# Designing a nanobody against pyrimidine/purine nucleoside phosphorylase

The target was pyrimidine/purine nucleoside phosphorylase from Prochlorococcus marinus.

Target sequence: MIQKKTLGVMLEGGYEFKTASRKLMQIHSGKLNVKIEGDQDWTFITEGMDFNVPKNSSFCLEVLELVNYTCSYFDD

Starting nanobody, numbered sequentially: EVQLVESGGGLVRAGGSLRLSCAASLRASEFRDSDMGWFRQDPGKEREFVAAIDTFDGSTSYPDSVKGRFTISKDNARNAVYLQMNNLKPEDTAVYYCAVGYSSGLAPEDFDYWGQGTQVTVSS

Folding the sequences together gives this model.
Amino acid sequence: MIQKKTLGVMLEGGYEFKTASRKLMQIHSGKLNVKIEGDQDWTFITEGMDFNVPKNSSFCLEVLELVNYTCSYFDD
Amino acid sequence: EVQLVESGGGLVRAGGSLRLSCAASLRASEFRDSDMGWFRQDPGKEREFVAAIDTFDGSTSYPDSVKGRFTISKDNARNAVYLQMNNLKPEDTAVYYCAVGYSSGLAPEDFDYWGQGTQVTVSS
Repeated sequence: MIQKKTLGVMLEGGYEFKTASRKLMQIHSGKLNVKIEGDQDWTFITEGMDFNVPKNSSFCLEVLELVNYTCSYFDD
Repeated sequence: EVQLVESGGGLVRAGGSLRLSCAASLRASEFRDSDMGWFRQDPGKEREFVAAIDTFDGSTSYPDSVKGRFTISKDNARNAVYLQMNNLKPEDTAVYYCAVGYSSGLAPEDFDYWGQGTQVTVSS
């Protein structure tokens, strides 16, 4: 069940995140690579794509072009 | 009006540590729904993202430049966030600002209220 939904912006650069709730990231513009904890390789994400991040996990982003996105928080 | 008060800045040698604090004049429910962060700025430059914590669920984020060295944390009872800065380097020298917003974004434009800033100086 969705508990929270927000809009956001990320500037170019590398980021590390630690998640508590499971999140769905929906990319509306821009380009990034994502690597979720346990993955071997980076995955390319761009406009119109999304990715899910498990709760109590971590992931890295490399934002290649300024990203505009929606982040949905799930209670599960 | 939301007020943010930073403290804990100062002068430290390279390799040292500092702990910054930011107290927010928010109602408990507003604090719980906020996204709080730290930014830093050199004179004449844009504010640089340093750390953020989503007070809703406690999720955190950092740029690569500080990962593994800086840790953001929160105290919901005190409406406060903290930045533990370890293994400080001369390039960490800047004015550090606390900020609060109500989005998941990490750009300065995603934050609505800003503190006055606290100076951190790291000597070699």

All structures and shifts in binding described here were computed, and none was checked by experiment.

Step 1. A variant with alanine in place of Phe56 and threonine in place of Asp110 was compared with the starting design, the first baseline, and its predicted binding was far worse. In CDR2, Ala56 still touched target Lys4 and Tyr73 but no longer reached Gln3. In CDR3, Thr110 lost the aspartate's hydrogen bond to the backbone of target Val9, and the binder's Ser104 and Ala107 also lost backbone bonds. Either change could have been responsible, and neither was kept.

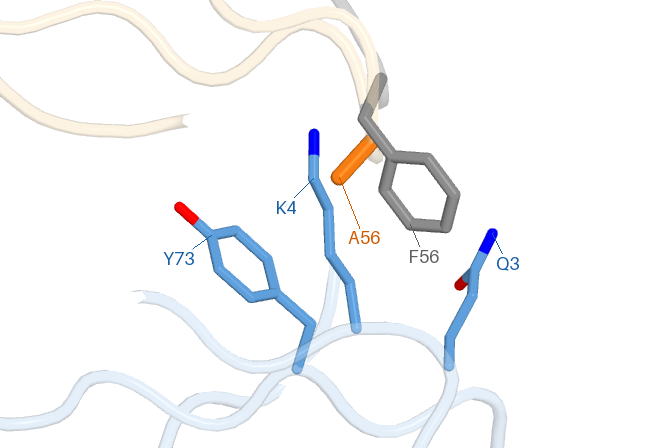
Alanine in place of Phe56 near target Gln3, Lys4 and Tyr73, with the old side chain gray, the new one orange and target residues blue. Throughout, dashed lines are the polar contacts of just the one model drawn; some don't hold up in repeat predictions, and the text doesn't count them.

Step 2. With glycine in place of Ala107 and arginine in place of Glu109, predicted binding went down sharply. Ala107 had bonded to the backbone of target Val9 and rested against Val9 and Leu11, whereas Glu109 had only grazed Val9. Neither replacement held a lasting contact, and the binder's Leu106 left target Met10. Glycine's flexibility may have loosened CDR3. The baseline stood.

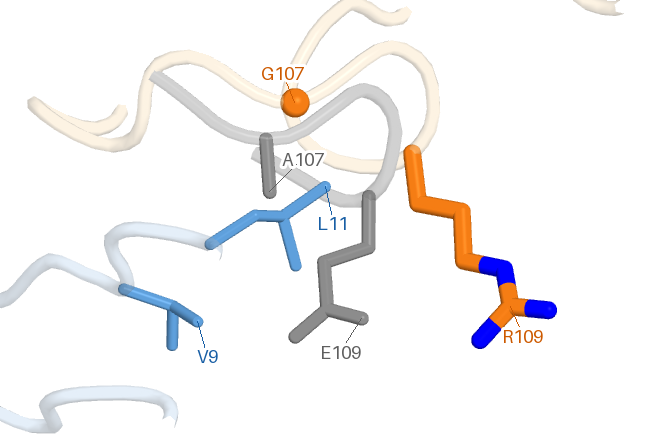
Glycine in place of Ala107 and arginine in place of Glu109, with target Val9 and Leu11.

Step 3. When threonine went in place of Asp54 and arginine in place of Ser104, expected affinity fell steeply. Asp54 had formed a salt bridge with target Lys4 and a hydrogen bond with Tyr73, while Ser104 had bonded to Thr6, Leu7 and Tyr69. The variant could not be placed reliably on the target, so lost charge and added bulk were only possible causes. Both changes were dropped.

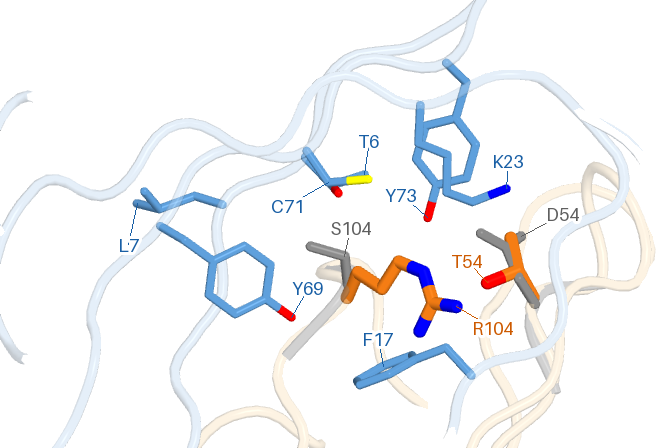
Threonine in place of Asp54 and arginine in place of Ser104, with target residues including Thr6, Leu7, Tyr69 and Tyr73.

Step 4. The variant with tyrosine in place of Asp54 and glycine in place of Asp110 was predicted to bind far worse than the baseline and was discarded. Its position on the target was uncertain. Chemically, tyrosine lacked the charge to pair with target Lys4, and glycine had no side chain to bond to the Val9 backbone.

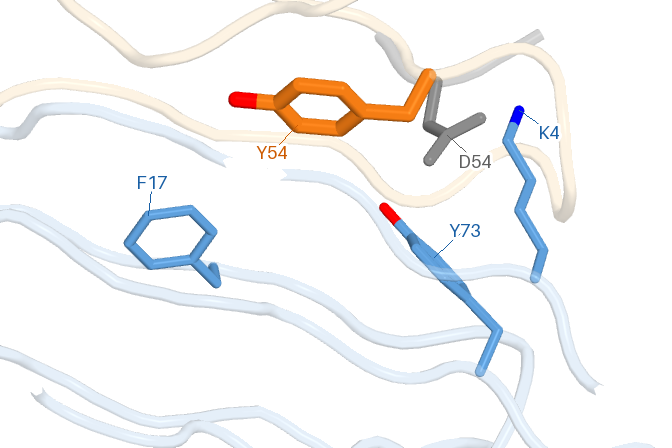
Tyrosine in place of Asp54, with target Lys4, Phe17 and Tyr73.

Step 5. With glutamate in place of Asp57 and histidine in place of Gly105, modelled binding dropped a long way. Asp57 had nestled against target Ala20, Ser21 and Tyr73, bonding to Ser21 and forming a salt bridge with Lys23. Gly105 had lain lightly along target Leu7, Gly8, Val9 and Tyr69. No dependable complex emerged; although glutamate preserved the charge, either larger residue may have fitted poorly. The baseline remained.

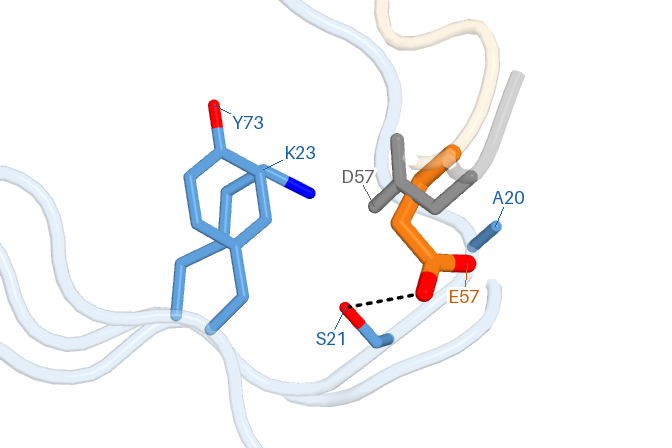
Glutamate in place of Asp57, with target Ala20, Ser21, Lys23 and Tyr73.

Step 6. Putting serine in place of Asp54 and glutamate in place of Phe56 lowered predicted affinity greatly. Ser54 merely brushed target Tyr73, without the aspartate's hydrogen bond or its salt bridge to Lys4. Glu56 made its own bridge to Lys4 but lost the ring's contact with Gln3. Relocating the negative charge apparently could not make up for these losses, and the pair was rejected.

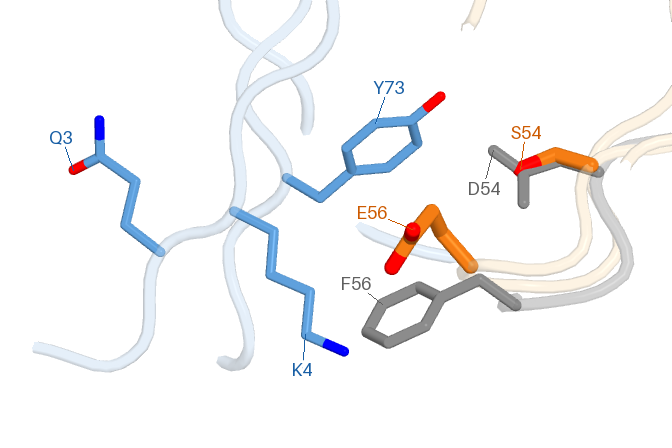
Serine in place of Asp54 and glutamate in place of Phe56, with target Gln3, Lys4 and Tyr73.

Step 7. A variant carrying methionine in place of Ser103 and aspartate in place of Ser104 was judged far worse than the baseline in computed binding. Met103 leaned on target Leu7, which the serine had only skimmed. Asp104 kept bonds to Thr6, Leu7 and Tyr69 and added one to Tyr73, though its backbone bond to Thr6 disappeared. These contacts did not explain so large a decline. Neither change was retained.

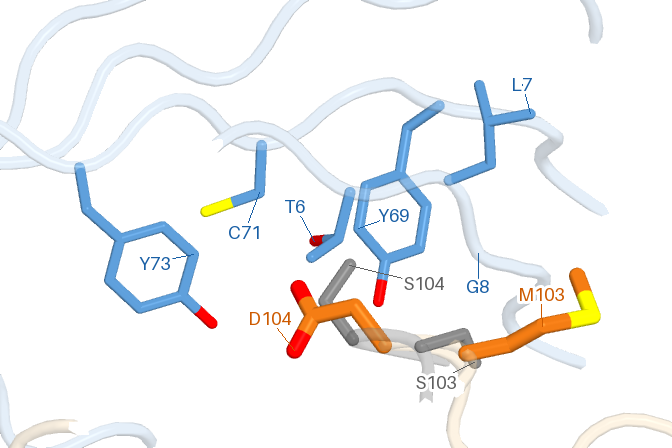
Methionine in place of Ser103 and aspartate in place of Ser104, with target residues including Thr6, Leu7, Tyr69 and Tyr73.

Step 8. With isoleucine in place of Thr60 and serine in place of Asp110, predicted binding went down heavily. Ile60 preserved the bond to target Lys18, which ran between backbones and needed no particular side chain. Ser110 lost the hydrogen bond to target Val9, and the binder's Ser104 and Ala107 shed the same backbone bonds as in step 1. That repetition suggested that Asp110 helped hold CDR3 against the target. The baseline was unchanged.

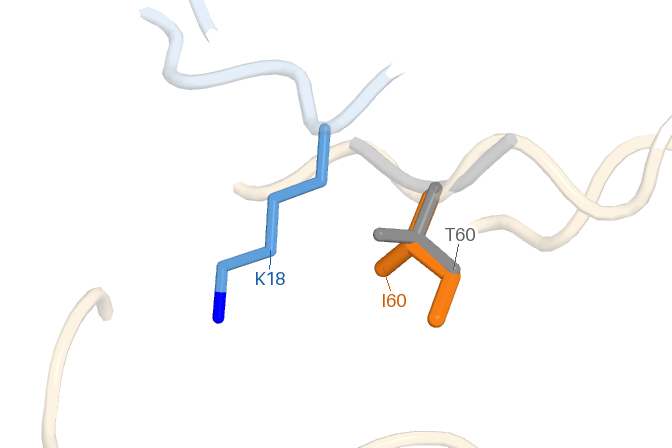
Isoleucine in place of Thr60, with target Lys18.

Step 9. When isoleucine went in place of Leu106 and glycine in place of Ala107, expected affinity fell markedly. Both kept their backbone bonds to target Val9, and Ile106 lay against Met10, Tyr15 and Phe17 as leucine had. The visible loss was alanine's nonpolar contact with Val9 and Leu11. As in step 2, that side chain may have mattered, although isoleucine's different branching could also have contributed. The variant was set aside.

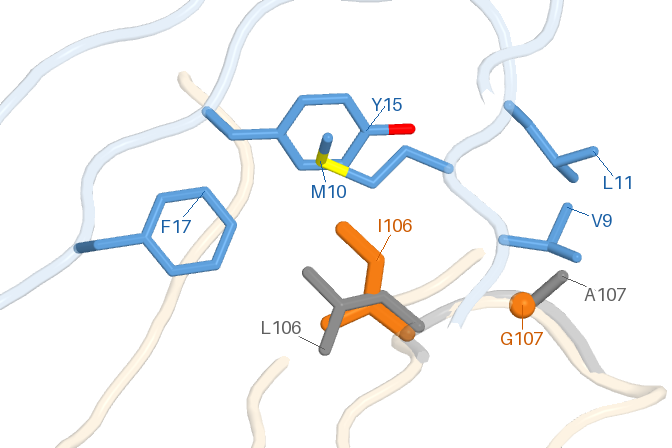
Isoleucine in place of Leu106 and glycine in place of Ala107, with target Val9, Met10, Leu11, Tyr15 and Phe17.

Step 10. The variant with tryptophan in place of Asp33 and methionine in place of Ala107 was predicted to bind far worse than the baseline. In CDR1, Asp33 had just reached target Lys4, while Trp33 found no stable partner. Met107 still covered target Val9 and Leu11, but the bonds from binder positions 107 and 110 to the Val9 backbone were gone. The long methionine may have displaced the loop. Neither change went forward.

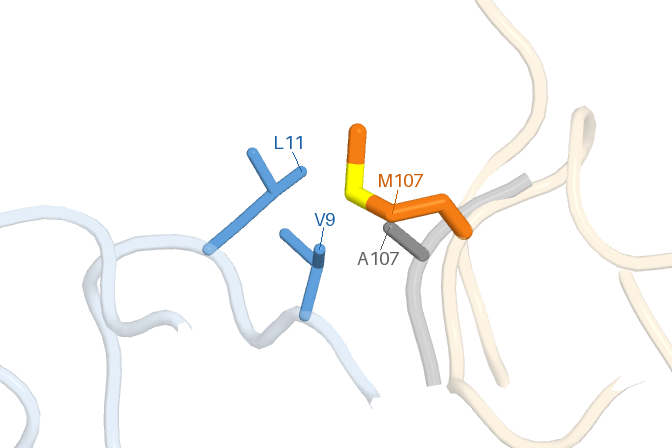
Methionine in place of Ala107, with target Val9 and Leu11.

Step 11. With tyrosine in place of Asp57 and isoleucine in place of Gly105, modelled binding declined severely, and the baseline stayed. No trustworthy arrangement of the complex was found. Tyrosine could not reproduce the salt bridge to target Lys23, and isoleucine added bulk beside the Leu7 to Val9 strand. Enlarging these same positions had also fared badly in step 5.

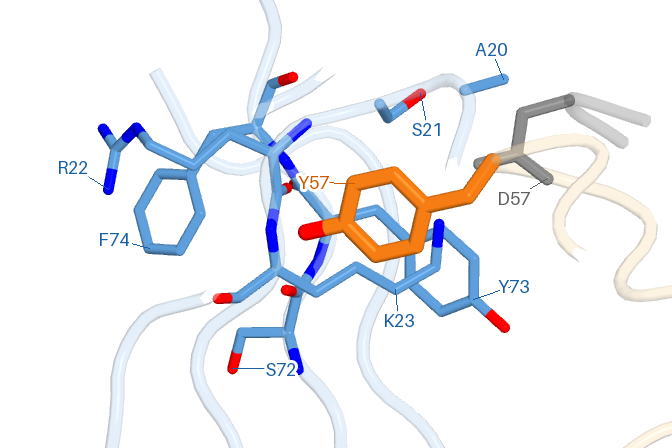
Tyrosine in place of Asp57, laid onto the baseline's pose, with target residues including Ala20, Ser21, Lys23 and Tyr73.

Step 12. Putting valine in place of Ser104 and lysine in place of Asp110 greatly reduced predicted affinity. The binding geometry was again unresolved. Valine lacked the hydroxyl that had bonded to target Thr6, and lysine's positive side chain could not accept a hydrogen bond from the Val9 backbone as aspartate could. Both were discarded.

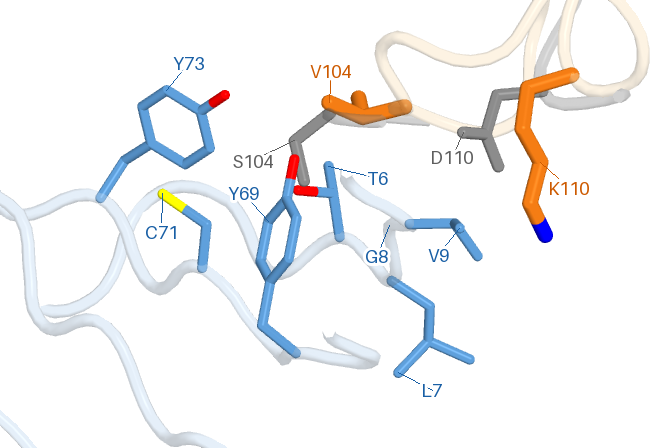
Valine in place of Ser104 and lysine in place of Asp110, with target residues including Thr6, Leu7, Val9 and Tyr69.

Step 13. A variant with threonine in place of Ser103 and aspartate in place of Ser104 came out far below the baseline in computed binding and was not kept. Thr103 grazed target Thr6 and Leu7 as serine had. Asp104 bonded as in step 7 and also touched target Cys71. Perhaps partly burying its charge cost more than its contacts repaid, but both variants had also enlarged residue 103.

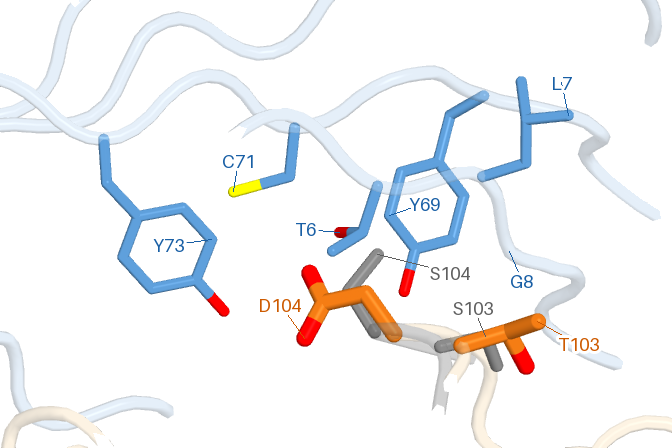
Threonine in place of Ser103 and aspartate in place of Ser104, with target residues including Thr6, Leu7, Cys71 and Tyr73.

Step 14. With asparagine in place of Gly105 as the only change, predicted binding went down sharply. Asn105 gained packing and a hydrogen bond with target Val9, but its neighbors lost contacts: Ser104 its backbone bond to Thr6, Leu106 its hold on Met10, and Ala107 its backbone bond to Val9. Together with steps 5 and 11, this suggested that a side chain here prevented the loop from lying close to the target. Gly105 stayed.

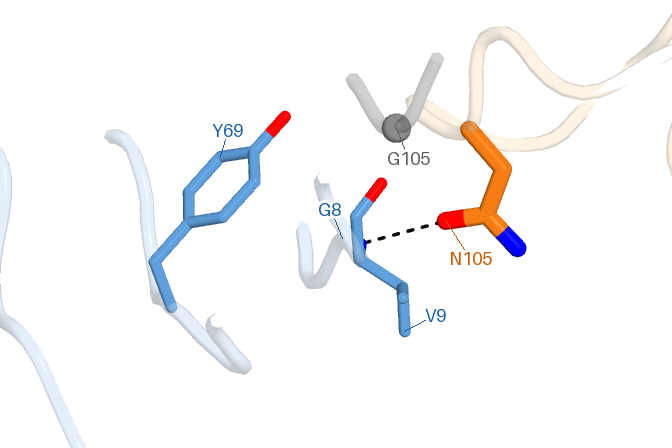
Asparagine in place of Gly105, with target Gly8, Val9 and Tyr69.

Step 15. When glycine alone went in place of Ser103, expected affinity rose. Like serine, it made only glancing contact with target Thr6 and Leu7. Elsewhere, the binder's Asp110 settled against target Val9, while Ser104 lost its backbone bond to Thr6, which was evidently dispensable. Glycine may have allowed a more comfortable loop conformation, consistent with the poor showing of variants carrying larger residues here. This design became the baseline.

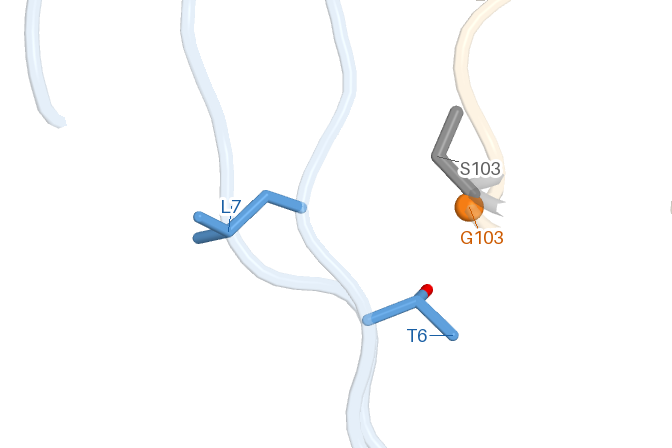
Glycine in place of Ser103, with target Thr6 and Leu7.

Step 16. The variant with proline in place of Ser59 and leucine in place of Ser61 was predicted to bind far worse than the new baseline. Ser59 had hydrogen-bonded to target Lys23 and the Ala20 backbone, and Ser61 had rested on Phe17. The variant had no reliable placement. Proline removed a hydroxyl and restricted the backbone, while leucine may have crowded Phe17. Both serines stayed.

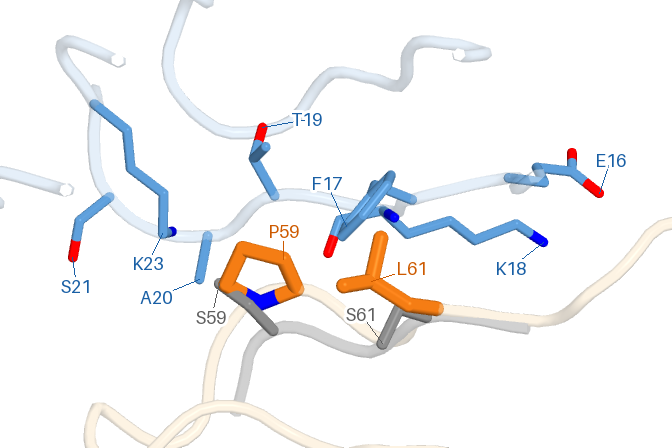
Proline in place of Ser59 and leucine in place of Ser61, laid onto the baseline's pose, with target residues including Phe17, Ala20 and Lys23.

Step 17. With aspartate in place of Arg32 and tryptophan in place of Tyr102, modelled binding went up. Residue 32 had no lasting target contact before or after, and either ring at 102 only skimmed target Thr6. However, the binder's Asp33 gained a salt bridge to target Lys4, and Ser104 gained a bond to the Leu7 backbone. A more negative CDR1 may have suited Lys4, though the benefit could not be assigned to either change. Both joined Gly103 in the baseline.

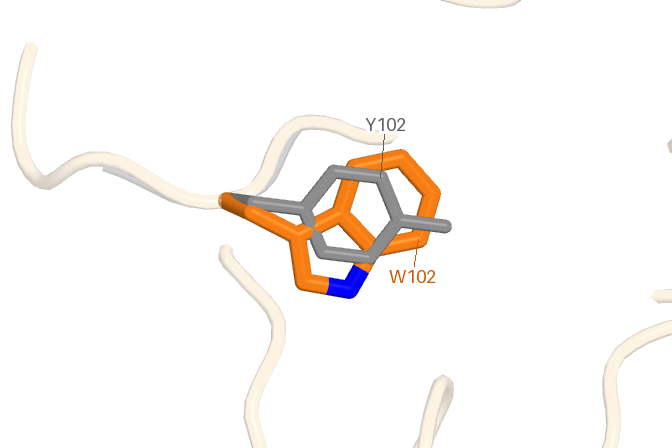
Tryptophan in place of Tyr102, with no target residue near enough to be drawn.

Step 18. Putting glutamine in place of Asp35 and valine in place of Ala107 raised predicted affinity. Neither residue at 35 held onto the target. Val107 touched target Met10 as well as Val9 and Leu11, although alanine's backbone bond to Val9 was lost. So was packing by the binder's Phe56 on Tyr73, and by Glu109 and Asp110 on Val9. Compact, branched valine plausibly suited this nonpolar patch better than glycine or methionine, but Gln35 may have contributed indirectly. Both changes were kept.

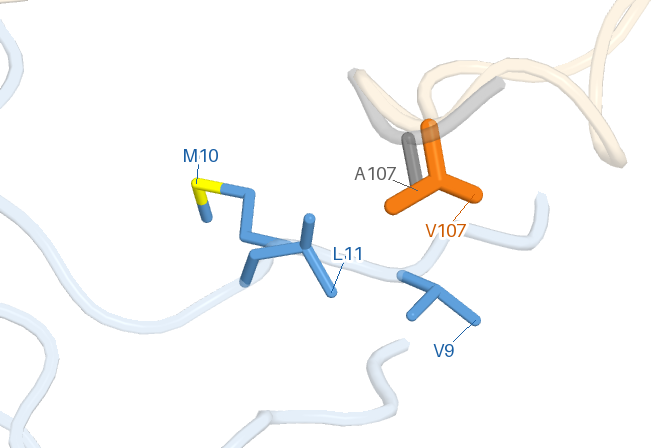
Valine in place of Ala107, with target Val9, Met10 and Leu11.

The best design combined Asp32, Gln35, Trp102, Gly103 and Val107, and was predicted to bind far better than the starting nanobody, with a confidently modelled interface.

Final sequence: EVQLVESGGGLVRAGGSLRLSCAASLRASEFDDSQMGWFRQDPGKEREFVAAIDTFDGSTSYPDSVKGRFTISKDNARNAVYLQMNNLKPEDTAVYYCAVGWGSGLVPEDFDYWGQGTQVTVSS

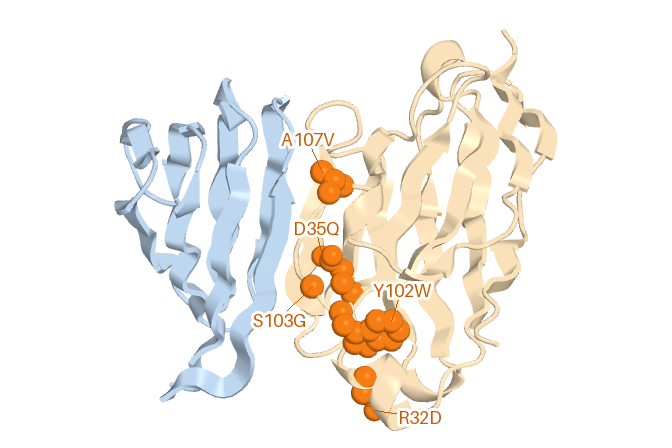
The final complex, with the target pale blue, the binder pale orange and side chains that differ from the start as orange spheres.

The predictions favored a CDR3 able to lie close along the target strand from Thr6 to Met10. That meant glycine at binder positions 103 and 105, the only positions tested singly, and a small, neutral hydroxyl at 104 for target Thr6. Leu106 covered target Met10, Tyr15 and Phe17, a compact nonpolar residue at 107 met Val9, Met10 and Leu11, and Asp110 bonded to the Val9 backbone.

Elsewhere, the models favored short acidic side chains facing the target's lysines: binder Asp33 and Asp54 at Lys4, and Asp57 at Lys23. Phe56 supplied a ring against target Gln3 and Lys4, Ser59 bonded to Ala20 and Lys23, and Ser61 fitted beside Phe17. Binder Thr60, Tyr62 and Asp64 paired backbones with target Lys18, Glu16 and Gly14, while Phe49 and Lys67 rested on Tyr15 and Glu16. Of these last five binder residues, only Thr60 was varied.

The predictions argued most directly against a side chain at binder position 105. With less certainty, because the changes came in pairs, they disfavored replacing the interface aspartates, putting bulk or charge at 103 or 104, and using glycine or a long side chain at 107. A new contact was no guarantee of better predicted binding, especially when neighboring residues lost theirs.